# A nanobody against a bacterial lipoprotein

The target was a bacterial lipoprotein, or possibly one domain of it: MKKLFLLLLTAFIFIGCSSDDDTIYDFIGTWSGTYEGSDKGDFNFVVASDGKLTGTMHSTVKDENYVITGNVTDTGDLTGVIGTPSDGDFHGTLTREDKKGTGGWTNSVPTPTRAGTWTGAKNKQ

The starting nanobody, numbered sequentially along its chain, was: QVKLEESGGGLVQAGGSLRLSCAASGRTSGIVSMGWFRQTPGKERELVAAIWFIGGYTHYADSVKGRFTISRDNAKSTVYLQMNSLKPEDTAVYYCAAEGGGSGFDYWGPGTQVTVSS

Folding the sequences together gives this model.
């Protein structure tokens, strides 16, 4: 009885706080989308509870995969790299309200350096 | 429906400076990024520098970091490339490019020659 009552009280507290919080919770999960520019393809990444980002870009032009790593802040600021820091970057903003993201990217491997934009959304569930 | 025009190219001695300008006209409200590419004969165009309008992110090729600066005039759809400490290896045709509407770099200027003599 006390354990069930505490769970209900905890649920009420979390429900009330979640509607007004600027926390990482809205960004945690899987995200996917497309990128375009001097290369194009699709990507997916996972945002962990500590804000760390890991994922993959796939070029449909070169039929190659690239690793993405980075970080997302509790305000949705995304800073990341493609491969190593000298190889490229993957940056942008995730928007809490519509669960969408936009940004830019560069990739210098292989030469010449390619660049463009990306758009994505949080996967459902 | 976006037109890009470069200016500021020319001949300069090694160690000198040039400032390139790129003015965008037409339906510029959809532009999300602009950049400078360069090309030497027989090679593919190479990204030199880029600026994303949201967030103000910039990118530079390793070969120009610390020497080149990209900037934007927010009141005009104009970007600049300040090129300092120029080297003969910087000799190329420099192209302004813009991204709009999610189809990549769709808009390109005609290019401007930069020649750096030793």
């Amino acid at each position: 009885m006390k354990k069930l009552f505490l769970l209900l009280l905890t649920a009420f507290i979390f429900i009330g706080c979640s509607s007004d919080d600027d926390t990482i919770y809205d960004f945690i999960g899987t995200w996917s989308g497309t990128y375009e520019g001097s290369d194009k393809g699709d990507f997916n990444f996972v945002v962990a509870s500590d804000g760390k980002l890991t994922g993959t870009m796939h070029s449909t032009v070169k039929d190659e995969n690239y690793v993405i790593t980075g970080n997302v802040t509790d305000t949705g600021d995304l800073t990341g790299v493609i491969g190593t820091p000298s190889d490229g970057d993957f940056h942008g903003t995730l928007t809490r309200e519509d669960k969408k993201g936009t940004g830019g990217w560069t990739n210098s491997v292989p030469t010449p350096t390619r660049a463009g934009t990306w758009t994505g959304a949080k996967n459902k569930q | 429906q976006v037109k890009l025009e470069e200016s500021g190219g020319g001949l300069v001695q090694a160690g000198g400076s040039l400032r390139l300008s790129c003015a965008a006209s037409g339906r510029t409200s959809g532009i999300v990024s602009m950049g400078w590419f360069r090309q030497t004969p027989g090679k593919e165009r190479e990204l030199v520098a880029a600026i994303w309008f949201i967030g103000g992110y910039t990118h530079y090729a390793d070969s120009v970091k610390g020497r080149f600066t990209i900037s934007r005039d927010n009141a005009k759809s104009t970007v600049y490339l300040q090129m300092n400490s120029l080297k003969p290896e910087d000799t190329a045709v420099y192209y302004c490019a813009a991204e709009g509407g999610g189809s990549g770099f769709d808009y390109w200027g005609p290019g401007t020659q930069v020649t750096v003599s030793s």

All structures and binding outcomes described here were computed predictions, and none was measured in an experiment.

## CDR1 and CDR3 beside target E36 and T117

The first step made S33G/G102N in the nanobody. S33, in CDR1, had grazed target T117, and G102, in CDR3, had grazed target E36. The double substitution was predicted to reduce affinity for the target, and the starting design remained the incumbent. The variant could not be placed reliably on the target. Removing one glycine and adding another may have disturbed the loops, but the two effects could not be separated.

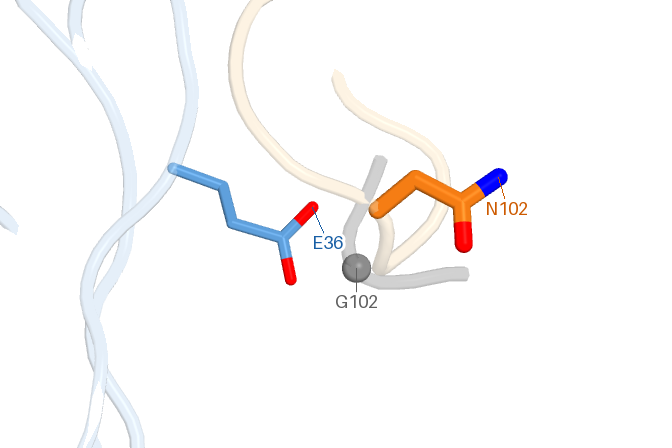
G102N near target E36, with the variant laid onto the incumbent's pose (old side chain gray, new one orange, target residues blue). Throughout, dashed lines are the polar contacts of just the one model drawn; only those that persist from model to model count as bonds in the text.

The next step, V32G, removed a CDR1 side chain that had rested against target T117. Its modelled effect was to reduce binding, and the incumbent stood. No dependable bound structure emerged. The loss of a small nonpolar contact may have mattered, or glycine may have made CDR1 too flexible.

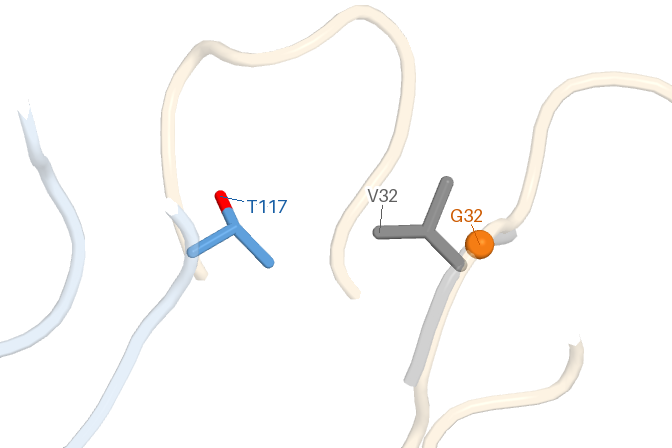
V32G beside target T117.

## CDR2 at target H91, and the middle of CDR3

G55D/G101S replaced one glycine in CDR2 and another in CDR3, neither of which had kept a consistent contact with the target. The predicted effect on binding was favorable, and the double mutant became the incumbent. D55 formed a hydrogen bond to target H91, while S101 still made no lasting contact. A carboxylate is a good partner for a histidine NH, so D55 was the likelier contributor, although this step alone could not assign the gain.

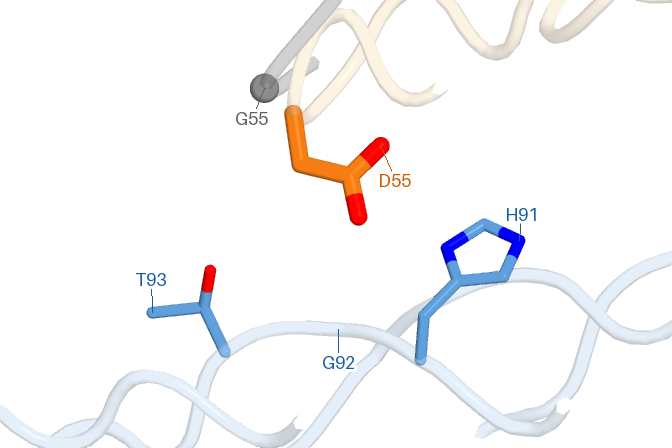
G55D with target H91, G92 and T93.

G102L put a bulky nonpolar side chain on the CDR3 glycine that had brushed target E36. The substitution was predicted to reduce affinity sharply and was dropped. No reliable binding arrangement was found. Position 102 may have had little room for a side chain, or needed a backbone conformation that favors glycine. Either would also fit the earlier variant with asparagine there.

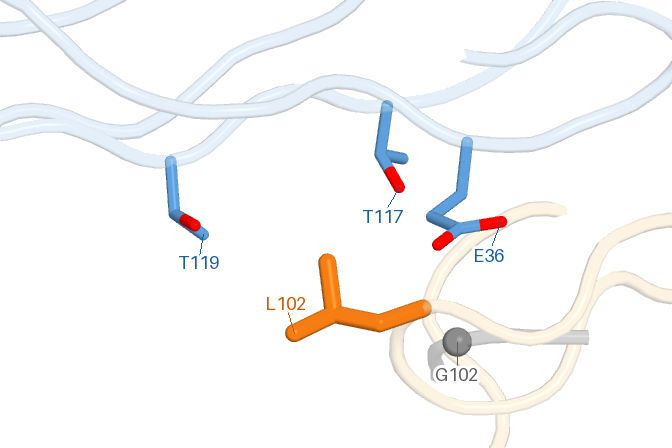
G102L with target E36, T117 and T119.

D55A trimmed the CDR2 aspartate, which had been hydrogen-bonded to target H91, to a methyl side chain. What this did was greatly reduce computed binding, so D55 stayed. The alanine variant had no trustworthy placement on the target. Because S101 was still present, the step showed that the residue at 55 mattered in itself, probably through the polar interaction that alanine cannot make.

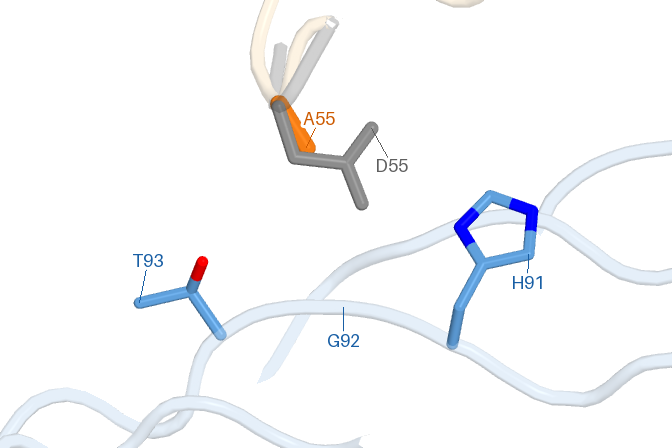
D55A laid onto the incumbent's pose, with target H91, G92 and T93.

## The start of CDR3 on target A115 to T117

E99M changed a CDR3 glutamate that had lain against target G116 and hydrogen-bonded to the backbone of T117. The prediction for binding was strongly favorable, and M99 joined D55 and S101 in the incumbent. Methionine gave up the hydrogen bond and lay across both target A115 and G116. Alanine and glycine leave a strand surface with little polar side-chain character, which probably suited a flexible, nonpolar partner. Glutamate's hydrogen bond may not have repaid the cost of drawing its charge out of water.

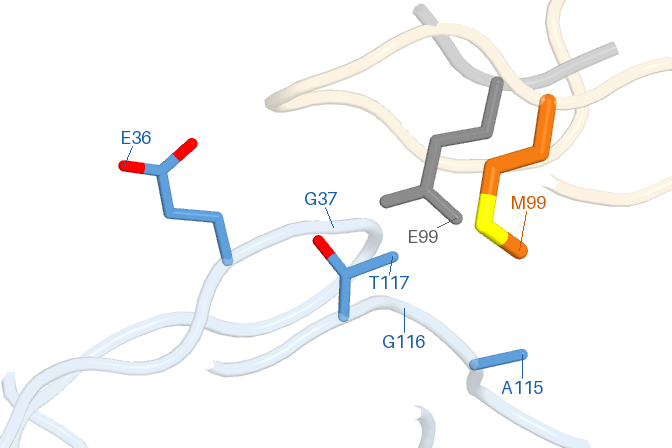
E99M with target A115, G116 and T117, and with E36 and G37 also drawn.

## CDR2 along target D89 to G92

I54A/Y57R altered two CDR2 residues. I54 had been in marginal contact with target T102 and G103, while Y57 had hydrogen-bonded to target D89 and leaned on D89 and H91. The pair was predicted to reduce affinity and was not kept. A54 had no persistent contact. R57 stayed against H91 but made its hydrogen bonds to target T79 and the backbone of L78. Despite their opposite charges, the arginine did not pair with D89. Either mutation could have caused the decline.

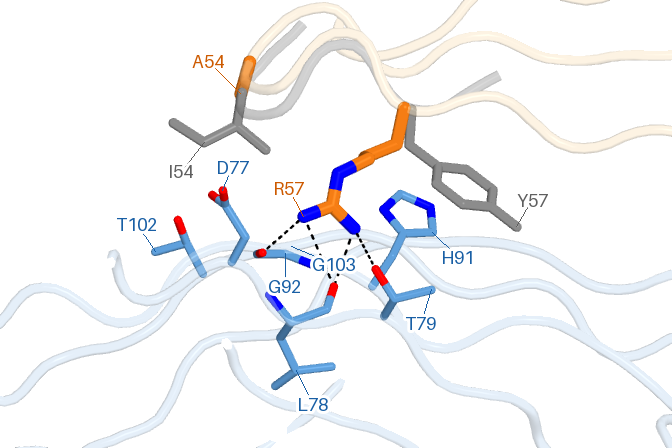
I54A/Y57R with target residues including L78, T79, H91, T102 and G103.

Y57H put a smaller ring in place of the tyrosine that had engaged target D89 and H91. Its effect was to cut predicted binding severely, and Y57 was retained. Yet H57 still hydrogen-bonded to D89 and still lay against both residues, so the contacts did not explain the result. Tyrosine's greater reach or surface area may have given the same interactions a better fit.

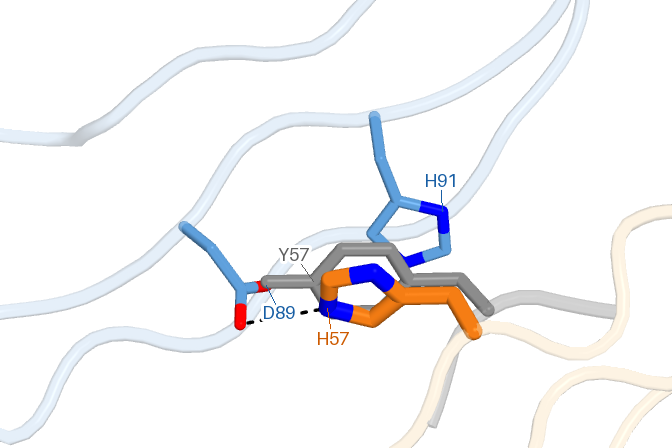
Y57H with target D89 and H91.

D55E added one methylene to the aspartate, which in this incumbent hydrogen-bonded to both target H91 and the backbone of G92. The computed effect on binding was unfavorable, and the incumbent was unchanged. E55 made neither bond and only skimmed target G92, T93, T102, G103 and G104. Elsewhere, the nanobody's framework E44 gained a hydrogen bond to target T111 and its H59 settled against target D89, while its V32 left target T117. Charge alone was evidently insufficient, and the longer chain probably carried the carboxylate past its partners.

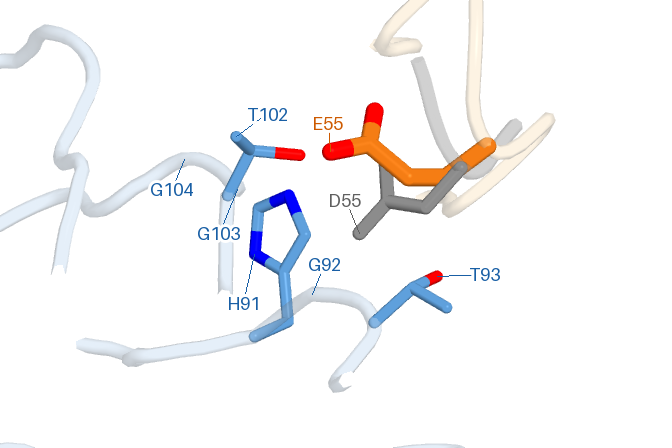
D55E with target H91 to T93 and T102 to G104.

I54H/D55S replaced the same hydrogen-bonding aspartate together with the isoleucine at the edge of target T102 and G103. The substitutions were predicted to reduce affinity greatly and were discarded. Neither H54 nor S55 held a contact with the target. The nanobody's V32 also lost target T117, and its W52 lost a hydrogen bond to the backbone of target G116. CDR2 may have shifted once D55 no longer held it, although a contribution from the histidine could not be excluded.

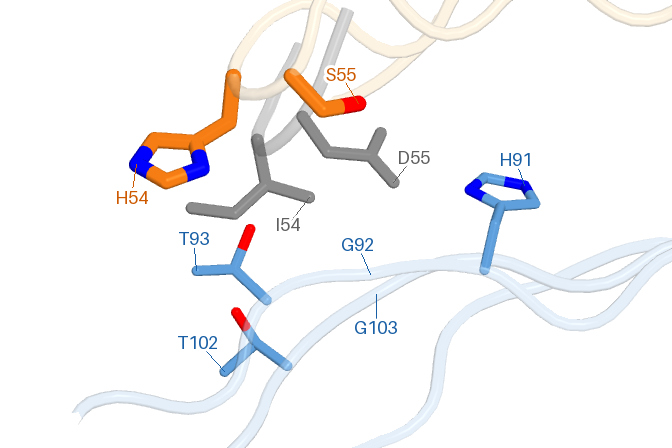
I54H/D55S with target H91, G92, T93, T102 and G103.

Y57N exchanged the aromatic ring on target D89 and H91 for a short amide. What it did was weaken modelled binding by a wide margin, leaving the incumbent in place. N57 still touched H91 but no longer engaged D89. The nanobody's framework L47 gained contact with target T106, whereas V32 lost target T117 and D55 lost its hydrogen bond to H91. This suggested that Y57 helped to position the neighboring aspartate as well as making contacts of its own.

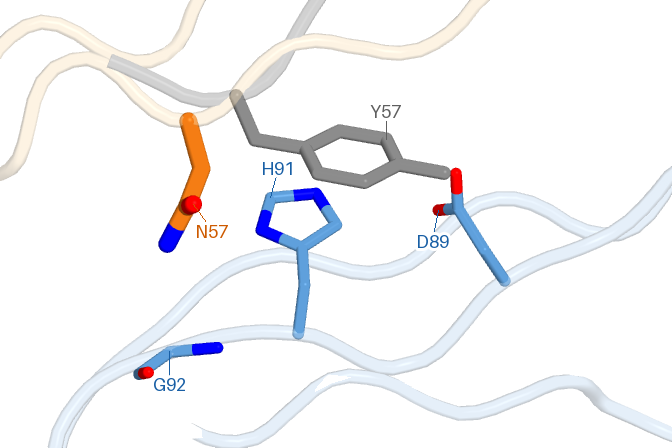
Y57N with target D89, H91 and G92.

Y57R was then made alone, again replacing the tyrosine on target D89 and H91 but leaving I54 intact. The prediction for binding was unfavorable, and tyrosine stayed. As before, R57 rested on target H91 and hydrogen-bonded to T79 and the backbone of L78. Arginine was thus enough to produce a decline without I54A. It cost less than histidine or asparagine, perhaps because a long side chain could cover H91 and still reach other polar partners.

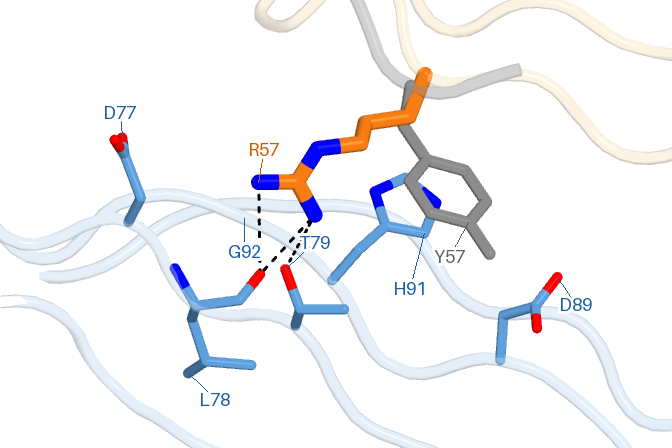
Y57R with target D77, L78, T79, D89, H91 and G92.

## CDR3 at the target's G37 and S38 loop

G104Q added a side chain to the nanobody's G104, a CDR3 residue that had lightly touched target G37, S38 and A115. The substitution was predicted to enhance affinity and was carried into the incumbent. Q104 hydrogen-bonded to the backbone of target G37 and lay against G37 and S38. The nanobody also gained contacts from W52 to target A115, from I54 to target T102 and from S103 to target E36, although V32 parted from target T117. Glutamine's amide suits the exposed peptide groups of a loop, and this attachment may have seated both CDR2 and CDR3 more closely. The V32 contact appeared dispensable in this setting.

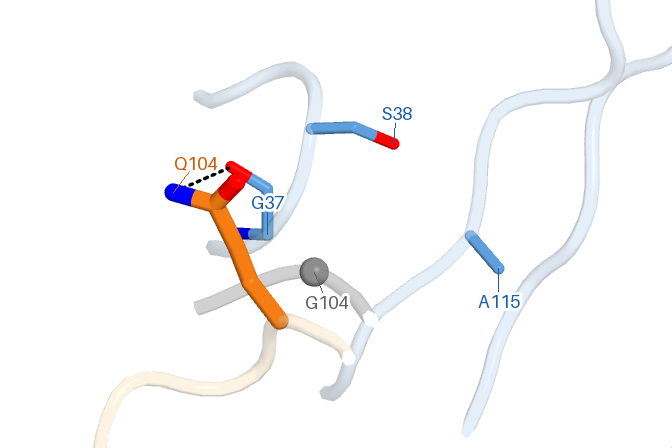
The nanobody's G104Q with target G37, S38 and A115.

## CDR2 and CDR3 across the target's strands

W52L replaced a CDR2 tryptophan that had spanned target H91, G104, T106 and A115 and hydrogen-bonded to the backbone of G116. Its effect was a steep fall in predicted binding, and W52 was kept. The variant yielded no reliable complex. A glycine in a strand, such as target G104, can leave a shallow hollow for a flat ring. Leucine probably covered too little of that surface, and its side chain cannot donate a hydrogen bond.

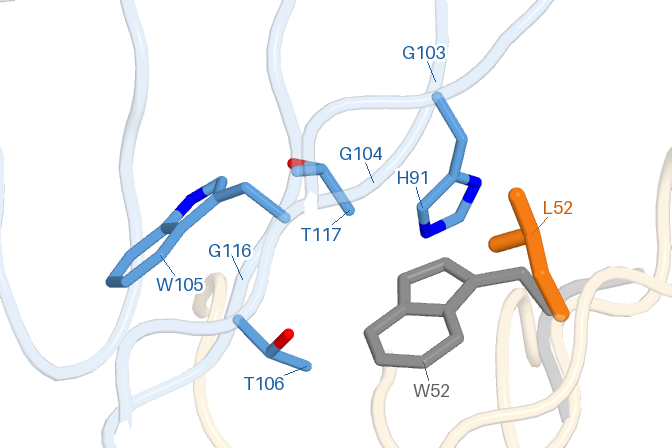
W52L laid onto the incumbent's pose, with target residues including H91, G104, T106 and G116.

D55V/S103D changed both loops. D55 had hydrogen-bonded to target H91 and the backbone of G92 while resting on G92, and S103 had lain against target E36 and T117 with a hydrogen bond to T117. The computed effect on binding was strongly unfavorable, and neither mutation was adopted. The bound arrangement was too uncertain to interpret. Valine's side chain could not reproduce the aspartate's hydrogen bonds, and D103 may have been repelled by target E36, but their shares of the loss were unknown.

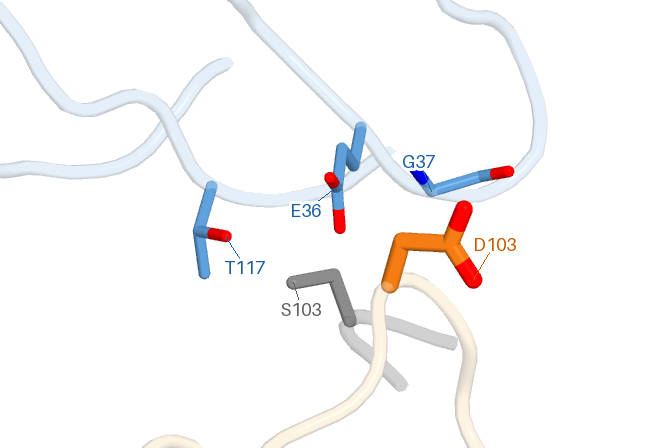
S103D laid onto the incumbent's pose, with target E36, G37 and T117.

D55G/M99A removed the aspartate side chain at target H91 and G92 and shortened the methionine on target A115 and G116. Together the substitutions were predicted to reduce affinity greatly, and the incumbent stood. No dependable placement was obtained. The loss of both a polar anchor and a nonpolar contact would fit the earlier single mutations at these positions, although this step isolated neither.

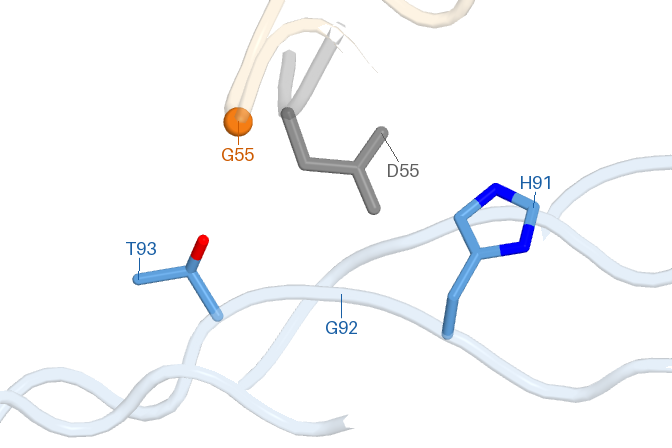
D55G with target H91, G92 and T93.

## The interface as a whole

The best design carried G55D/E99M/G101S/G104Q. It was predicted to bind far better than the starting nanobody, and its interface was modelled with confidence.

Its sequence was: QVKLEESGGGLVQAGGSLRLSCAASGRTSGIVSMGWFRQTPGKERELVAAIWFIDGYTHYADSVKGRFTISRDNAKSTVYLQMNSLKPEDTAVYYCAAMGSGSQFDYWGPGTQVTVSS

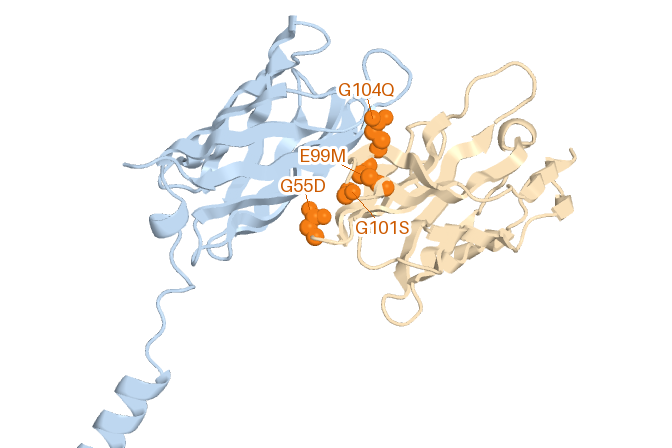
The whole final complex, with the target pale blue, the nanobody pale orange and the side chains that differ from the start as orange spheres.

In CDR2, the predictions favored large aromatic side chains and a short acid gathered around target H91. W52 covered the neighboring strands and bonded to the backbone of target G116, Y57 engaged target D89 and H91, and D55 bonded to H91 and the backbone of G92. Leucine at 52, histidine, asparagine or arginine at 57, and every variant that gave up D55 fared worse, even the one with glutamate. The nanobody's I54, H59 and framework L47 added contacts with target T102, T106 and T113 respectively, but none was varied alone.

In CDR3, the predictions favored nonpolar methionine over glutamate at 99, against target A115 and G116, and a glutamine at 104 that could reach the backbone of target G37. They argued against bulk at 102 and, less certainly, against an acid in place of S103 beside target E36. In CDR1, they disfavored glycine at 32. Overall, they favored a binder that covered the target's small strand residues with aromatic or nonpolar side chains and met the surrounding polar groups with hydrogen-bonding partners of matching length.